Mutating a minibinder against a Nocardioides single-stranded DNA-binding protein

The target was a single-stranded DNA-binding protein from Nocardioides, or possibly one domain of it. Proteins of this family coat exposed DNA strands during replication and repair.

Target sequence: MRNEVVVEGTLARDPVERVLGSGEELWQLQVMVPRVSGPGADWIECSVREGRLRRTVARWSEGDLVRIEGHLRRRFFRTAGATRSVLEVNASAGRLVRRRADA

Starting binder, 64 residues: DALDEFKDRMGELFERAEGNPRLLRAFNRRLNRAFRDAPFPESLSEEEQERLLRAVEEALREAE

Computed backbone of the complex, before any changes:
């Protein structure tokens, strides 16, 4: 069975640390990936749980070009009493490709 | 579907802002406000999604 993803794109926001209802701690990233053809970028949600990688992404900023490796997973959460879900990349590796221009 | 359209249009707005620190900051401020209590686009109603799209577009126009 194979579930492997590599995405490269620009952070739309500074990475955000979250503590989920389950008590699980993670960092959220919104990676904007340019479309191969046509205008715009794809909004890719990524989460980082591994401790060393969390420390790495905590230093990243909006506008940084990053590369994330991991697998797709559906994450369930509660909001306003309803259960909802998001499809995200669960990161196993990540690196800064290029710091934003005005850093 | 509405969520797919929301993400598509946000991606286009982001592309407009990319490479321009002033525009990207305006974009980031709107996202931070919208997602303070609701962490994902999936947490927003269709009406909230549309309001956010309009707000981001207006913020970018004003910052240009």
């Amino acid at each position: 069975m194979r579930n492997e993803v590599v995405v490269e794109g620009t952070l739309a926001r500074d990475p955000v640390e979250r503590v989920l209802g389950s008590g699980e701690e993670l960092w959220q990233l919104q990676v904007m990936v340019p479309r191969v053809s046509g205008p715009g970028a794809d909004w890719i949600e990524c989460s980082v749980r591994e401790g060393r990688l969390r420390r790495t992404v905590a230093r990243w900023s909006e506008g940084d070009l990053v590369r994330i490796e991991g697998h797709l997973r559906r994450r369930f959460f509660r909001t306003a009493g309803a259960t909802r879900s998001v499809l995200e990349v669960n990161a196993s590796a990540g690196r800064l490709v290029r710091r934003r221009a005005d850093a | 579907d509405a969520l797919d359209e929301f993400k598509d249009r946000m991606g286009e707005l982001f592309e407009r802002a990319e490479g321009n620190p002033r525009l990207l900051r305006a974009f980031n401020r709107r996202l931070n406000r919208a997602f303070r209590d609701a962490p994902f686009p999936e947490s927003l109603s269709e009406e909230e999604q549309e309001r956010l799209l309009r707000a981001v577009e207006e913020a970018l126009r004003e910052a240009e």

The site spread across several strands and their adjoining loops. On the target, Met32, Trp43, Phe77 and Val86 offered nonpolar surface, set among charged residues such as Arg13, Arg18, Arg35, Glu62 and Arg75. The binder faced it with its first two helices and the loop after helix 2. All structures were computed, and each mutation's effect was inferred from the predicted interface, not measured. Every round was built on and compared with the template, meaning the best design up to that point.

Round 1 tested p.Lys7Gln, and the predicted effect on affinity was strongly detrimental. Binder Lys7, in helix 1, had made no consistent contact with the target, yet with glutamine there the binder could not be placed reliably. The mutation removed a positive charge, but the contacts did not explain the result.

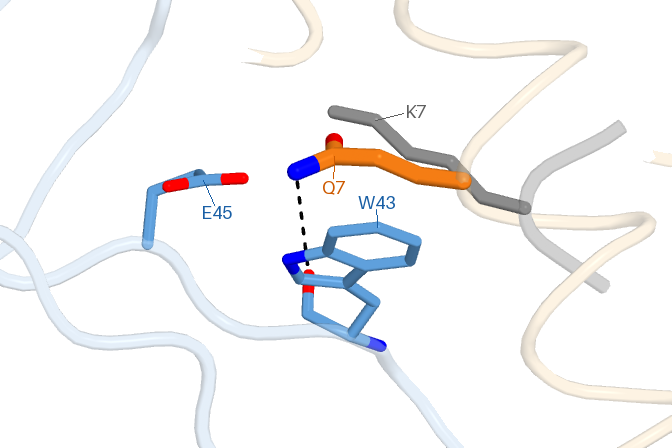
The p.Lys7Gln mutation near target Trp43 and Glu45, with the old side chain gray, the new one orange and target residues blue. Here and below, any dashes link polar atoms that lie close in one sampled model; the discussion ignores those that don't recur across predictions.

In round 2, p.Asn28Arg made for a worse predicted binder. Asn28, in helix 2, had rested against target Arg13 and Glu62. The arginine formed a salt bridge with Glu62 and touched Gly63, but it left Arg13 and came close to the like charge of target Arg100. The binder shifted, gaining a salt bridge from its Asp1 to target Arg84 while losing the hydrogen bond from its Glu18 to target Thr10. A long cationic side chain may have been a poor fit among the target's arginines.

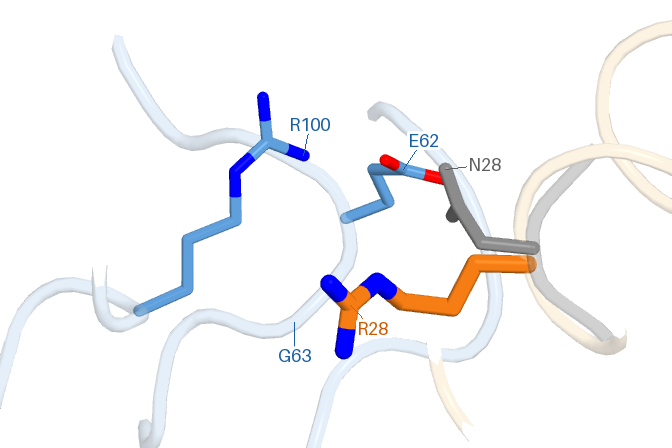
The p.Asn28Arg mutation with target Glu62, Gly63 and Arg100, the old binder overlaid on the new pose.

In round 3, p.Leu24Pro was expected to lower affinity sharply. Binder Leu24 had only grazed target Glu62 and Gly63, and the variant had no dependable pose. Proline cannot donate a backbone hydrogen bond, so distortion of helix 2 was a likelier cause than the loss of such slight contact.

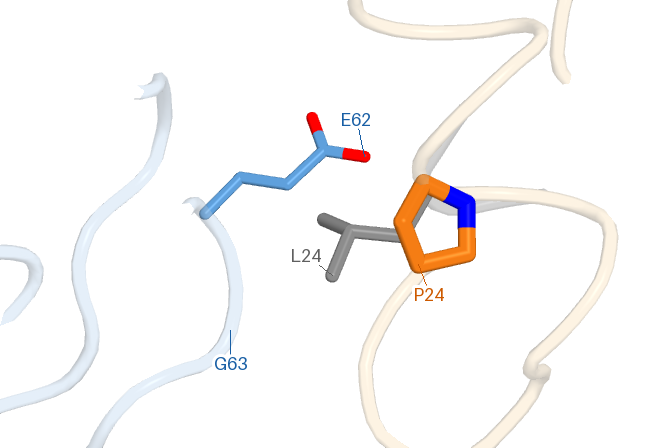
The p.Leu24Pro variant overlaid on the template's pose, beside target Glu62 and Gly63.

Round 4 combined p.Phe14Leu/p.Phe40Thr, with a strongly detrimental effect on predicted affinity. Binder Phe14, in helix 1, had lain against target Thr10, Leu11, Ala12 and Met32. Binder Phe40, in the loop after helix 2, had covered target Gln28, Glu45, Arg75, Phe77 and Val86. With both rings gone, no convincing complex formed, and this round alone could not apportion the blame.

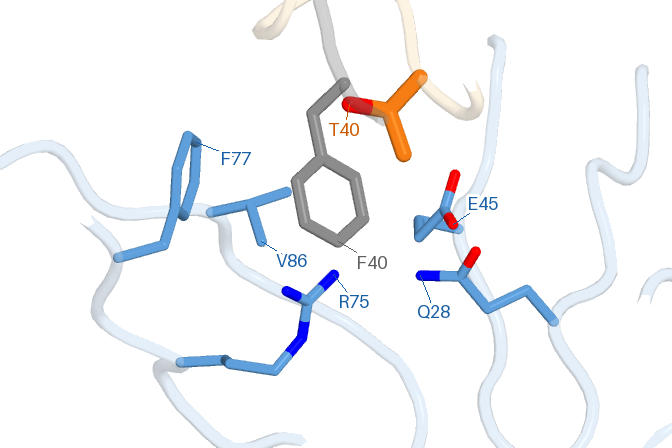
The p.Phe40Thr mutation with target Gln28, Glu45, Arg75, Phe77 and Val86.

In round 5, p.Phe40Ser made for an essentially unchanged predicted binder, and the template was retained. Serine kept none of the ring's contacts in any steady way. Its neighbours found others, with binder Pro39 meeting target Arg18 and binder Glu42 forming a salt bridge to target Arg75. These may have offset the losses, which included the hydrogen bond from binder Phe35 to target Arg18. Despite its broad footprint, Phe40 appeared dispensable.

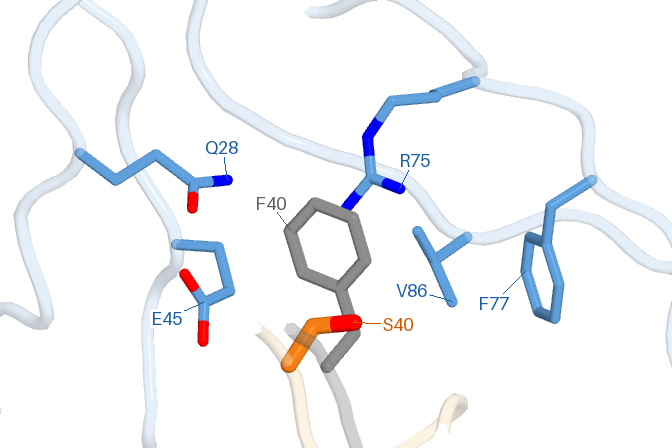
The p.Phe40Ser mutation with target Gln28, Glu45, Arg75, Phe77 and Val86.

In round 6, p.Phe14Leu on its own was expected to reduce affinity severely. The binder again lacked a reliable pose, so this mutation was enough to account for round 4. Leucine is hydrophobic too, but it is smaller and lacks a flat ring, and it probably could not fill the surface between target Thr10, Ala12 and Met32.

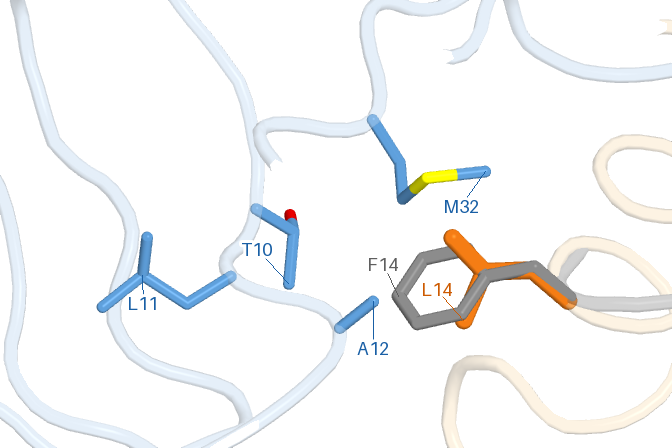
The p.Phe14Leu variant overlaid on the template's pose, with target Thr10, Leu11, Ala12 and Met32.

Round 7 tested p.Leu24Tyr, and the computed effect on affinity was detrimental. Like the leucine, the tyrosine brushed target Glu62 and Gly63, and it also reached Thr10 and Leu11 without packing firmly. The binder moved, separating its Phe14 from target Ala12 and its Glu18 from target Thr10. The extra bulk seemed to displace helix 2 while offering little in return.

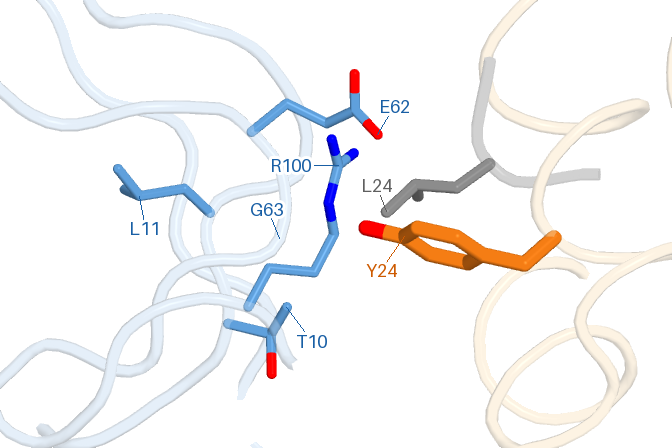
The p.Leu24Tyr mutation with target Thr10, Leu11, Glu62, Gly63 and Arg100.

In round 8, p.Glu18Tyr made for a better predicted binder and was carried into the template. Glu18, in the loop between helices 1 and 2, had hydrogen-bonded to target Thr10. Tyrosine instead lay against target Pro34, a pairing of rings that is often favorable. The pose changed as well: binder Phe14 left target Thr10 and Ala12 for Ala41, and binder Leu31 reached target Ala12. The gain could have come from the new contact or from the wider rearrangement.

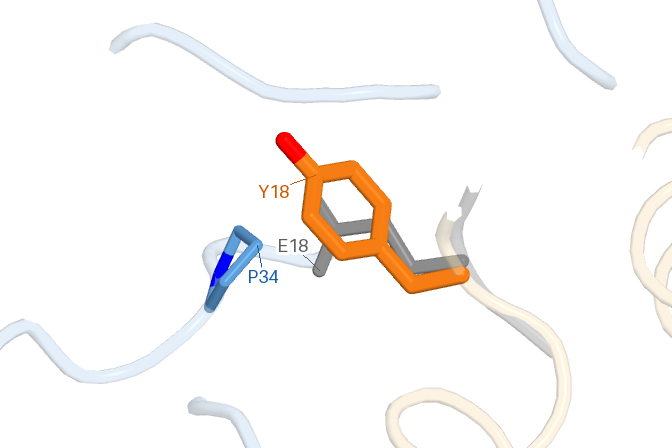
The p.Glu18Tyr mutation with target Pro34, the old binder overlaid on the new pose.

In round 9, p.Glu12Gly was expected to leave affinity about the same, and it was not kept. Both the glutamate and the glycine at this helix 1 position only skimmed target Gly40 and Ala41. Binder Leu31 lost contact with target Trp43, at no evident cost. The Glu12 side chain apparently contributed little to the interface.

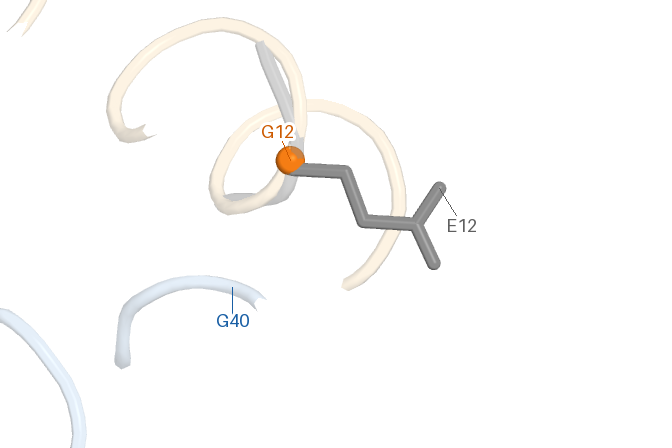
The p.Glu12Gly mutation beside target Gly40.

Round 10 tested p.Glu15Arg, with no appreciable effect on affinity expected. Binder Glu15, in helix 1, had lain on target Pro39 and Gly40 and hydrogen-bonded to the Gly40 backbone. Arginine packed against Pro34 and Gly40 and bonded to the backbones of Arg35, Gly38 and Gly40. This target loop seemed to accept either charge, and the added hydrogen bonds did not earn the variant a place as template.

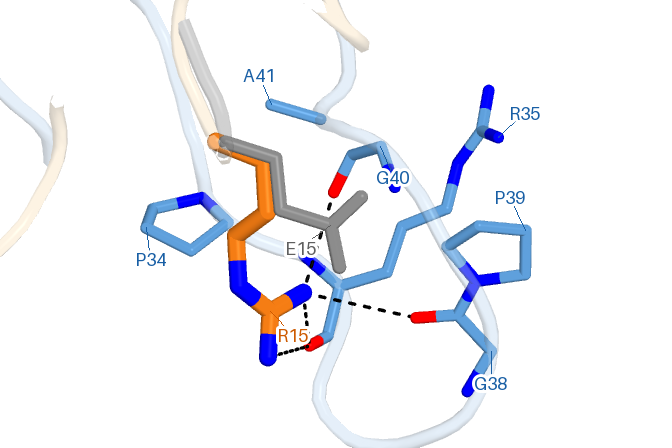
The p.Glu15Arg mutation with target Pro34, Arg35, Gly38, Pro39, Gly40 and Ala41.

In round 11, p.Gly11Ile made for a far worse predicted binder. Binder Gly11 had let helix 1 approach closely enough for a backbone-to-backbone hydrogen bond with target Ala41. With isoleucine, no trustworthy pose remained. A branched side chain most likely had no room there and held the two backbones apart.

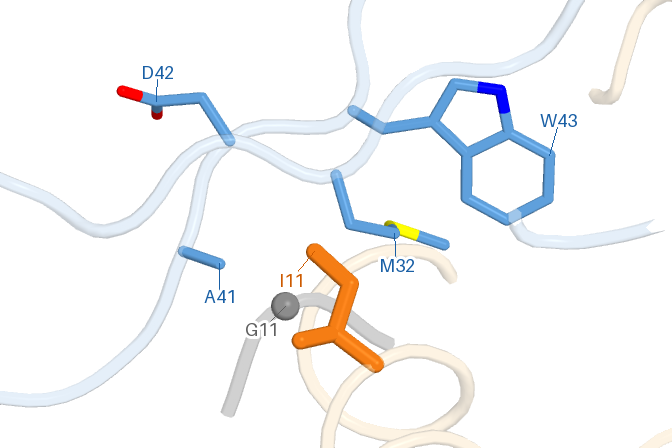
The p.Gly11Ile mutation with target Met32, Ala41, Asp42 and Trp43.

In round 12, p.Asn28Ser/p.Leu31Met in helix 2 was expected to raise affinity, and both mutations joined Tyr18 in the template. Asn28 had by then been touching only target Glu62, whereas serine hydrogen-bonded to Glu62 and also met Arg13. Leu31 had contacted target Ala12 and Trp43, and methionine kept Trp43 while exchanging Ala12 for Gln30. As the binder shifted, its Phe14 returned to target Thr10 and Ala12, and its Asn32 hydrogen-bonded to target Arg13. A small polar residue and a flexible hydrophobic one may have seated the helix better, though their contributions were not separated.

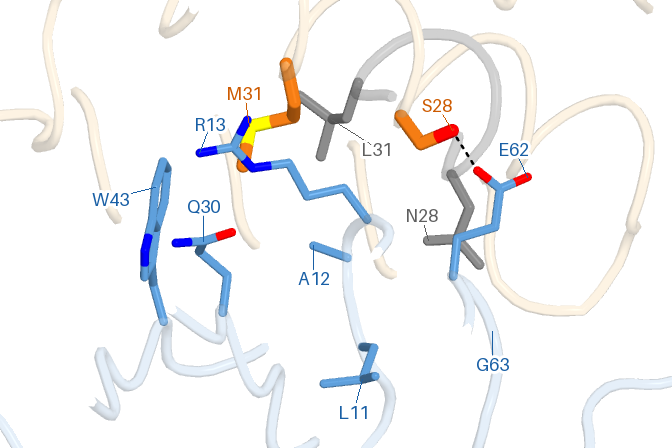
The p.Asn28Ser/p.Leu31Met mutations with target Leu11, Ala12, Arg13, Gln30, Trp43, Glu62 and Gly63.

Round 13 paired p.Phe14Thr/p.Glu42Tyr, and the modelled effect on affinity was strongly detrimental. Binder Phe14 had been seated on target Thr10, Ala12 and Met32, and binder Glu42, in the loop after helix 2, on target Val86. The variant could not be positioned with confidence. Round 6 made the missing phenylalanine the main suspect, but the role of Tyr42 remained unknown.

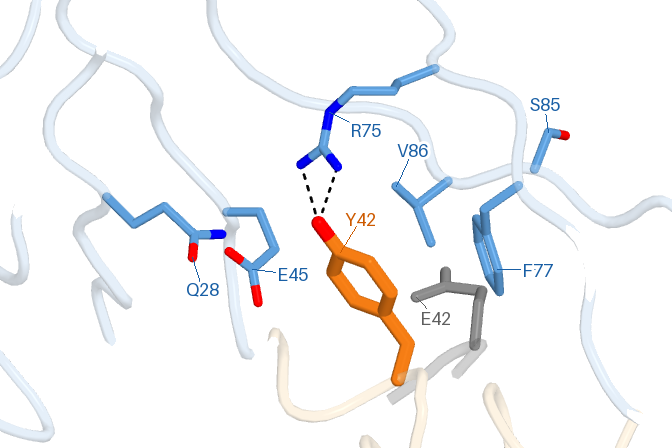
The p.Glu42Tyr mutation with target Gln28, Glu45, Arg75, Phe77, Ser85 and Val86.

In round 14, p.Glu42Asp/p.Ser43Gly made for a worse predicted binder. Aspartate gave up the glutamate's contact with target Val86, met Phe77 and formed salt bridges with Arg18 and Arg75. Glycine lost the serine's faint contact with target Phe77 and Thr79. The pose moved, pulling binder Phe14 off target Ala12, and binder Ser28 and Asn32 off target Arg13. The new salt bridges may have come at the expense of the helices' fit, or glycine may have loosened the loop.

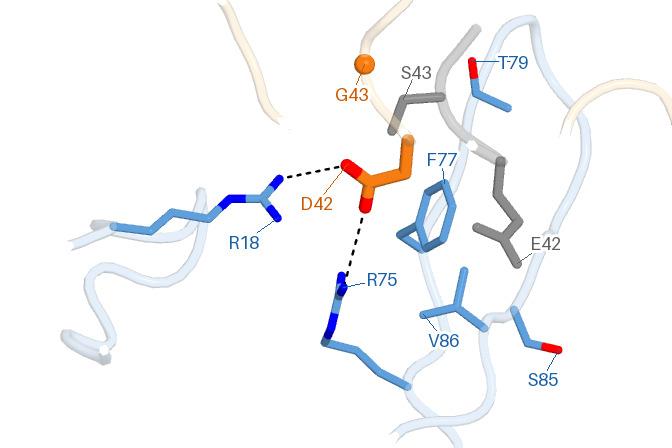
The p.Glu42Asp/p.Ser43Gly mutations with target Arg18, Arg75, Phe77, Thr79, Ser85 and Val86.

In round 15, p.Lys7Ser/p.Phe14Lys was expected to lower affinity greatly. Binder Lys7 had just reached target Trp43, while Phe14 had covered target Thr10, Ala12 and Met32. No reliable complex emerged. Lysine at position 14 would put a charge on a largely nonpolar patch, but each position had already proved sensitive on its own, so either mutation could have been responsible.

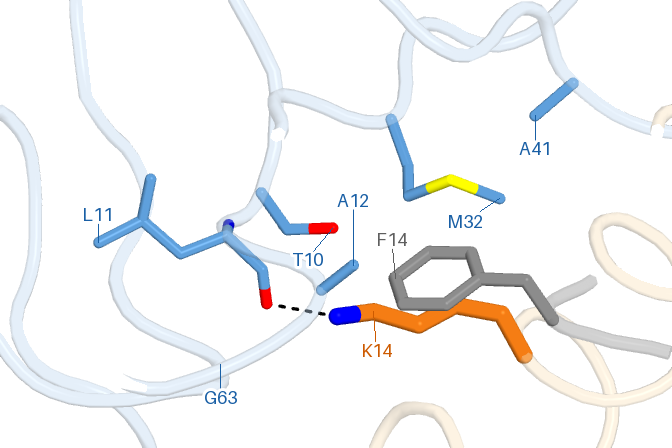
The p.Phe14Lys mutation with target Thr10, Leu11, Ala12, Met32, Ala41 and Gly63.

Round 16 tested the reversion p.Tyr18Glu, and the predicted effect on affinity was beneficial. Since the shift in round 12, binder Tyr18 had held no steady target contact. Glutamate restored the hydrogen bond to target Thr10, and binder Leu24 and Glu42 settled against target Glu62 and Phe77, respectively. The tyrosine's earlier advantage seemed to depend on a pose that the binder no longer adopted. The new template carried Glu18, Ser28 and Met31.

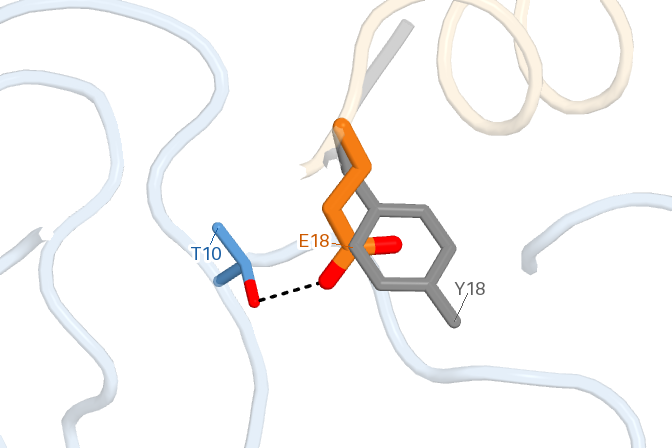
The p.Tyr18Glu mutation with target Thr10.

In round 17, p.Glu15Ile/p.Phe40Val made for a predicted binder much like the template, and it was set aside. Isoleucine traded the hydrogen bond to the target's Gly40 backbone for packing against Pro34, Gly40 and Ala41. Valine kept target Phe77 but not Arg75 or Val86. Binder Gly11 and Glu18 also lost their hydrogen bonds to target Ala41 and Thr10. The outcome agreed with the earlier tolerance at positions 15 and 40, although opposing effects could have cancelled.

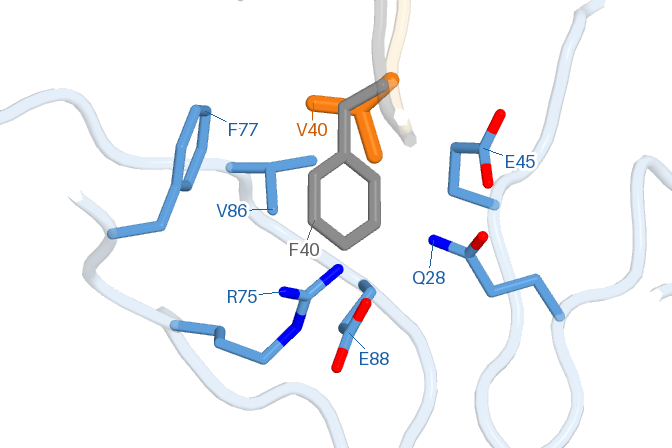
The p.Phe40Val mutation with target Gln28, Glu45, Arg75, Phe77, Val86 and Glu88.

In round 18, p.Met10Leu was expected to lower affinity, and the template stood. Both residues at this helix 1 position contacted target Trp43. With leucine, however, binder Phe6 lost Trp43, binder Met31 lost target Gln30, and binder Glu42 lost its backbone hydrogen bond to target Arg84. Unbranched methionine probably fitted against the tryptophan in a way that left its neighbours better placed.

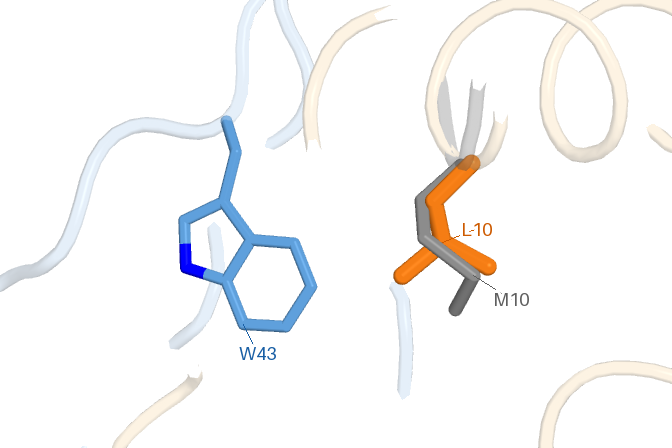
The p.Met10Leu mutation with target Trp43.

The best design overall came from round 16 and differed from the start only by p.Asn28Ser/p.Leu31Met. Its interface was modelled with confidence, and it was predicted to be a far better binder than the starting design.

Final binder: DALDEFKDRMGELFERAEGNPRLLRAFSRRMNRAFRDAPFPESLSEEEQERLLRAVEEALREAE

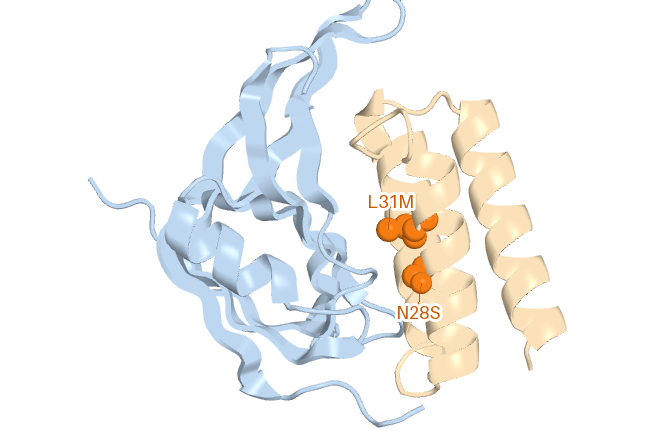
The final complex, with the target pale blue, the binder pale orange and the side chains that differ from the start as orange spheres.

Taken together, the predictions favored a binder with phenylalanine at position 14, over target Thr10, Ala12 and Met32, and glycine at position 11, close to target Ala41. Target Trp43 was best served by a hydrophobic cluster of binder Phe6, Met10, Met31, Phe35 and Pro41, with methionine preferred to leucine at position 10. Met31 was favored together with a small hydrogen-bonding Ser28 beside target Arg13 and Glu62, and in that setting position 18 did better with glutamate reaching target Thr10. Binder Asp8 and Asn32 engaged target Arg35 and Arg13, though neither was varied. Positions 12, 15 and 40 tolerated the substitutions tried.

The predictions argued against shrinking Phe14, adding bulk at position 11, placing proline or tyrosine at 24 or arginine at 28, and changing Glu42 and Ser43 together to aspartate and glycine. They also favored keeping Lys7, for reasons the contacts did not reveal. Extra salt bridges or hydrogen bonds were not enough in themselves to improve predicted binding to this target.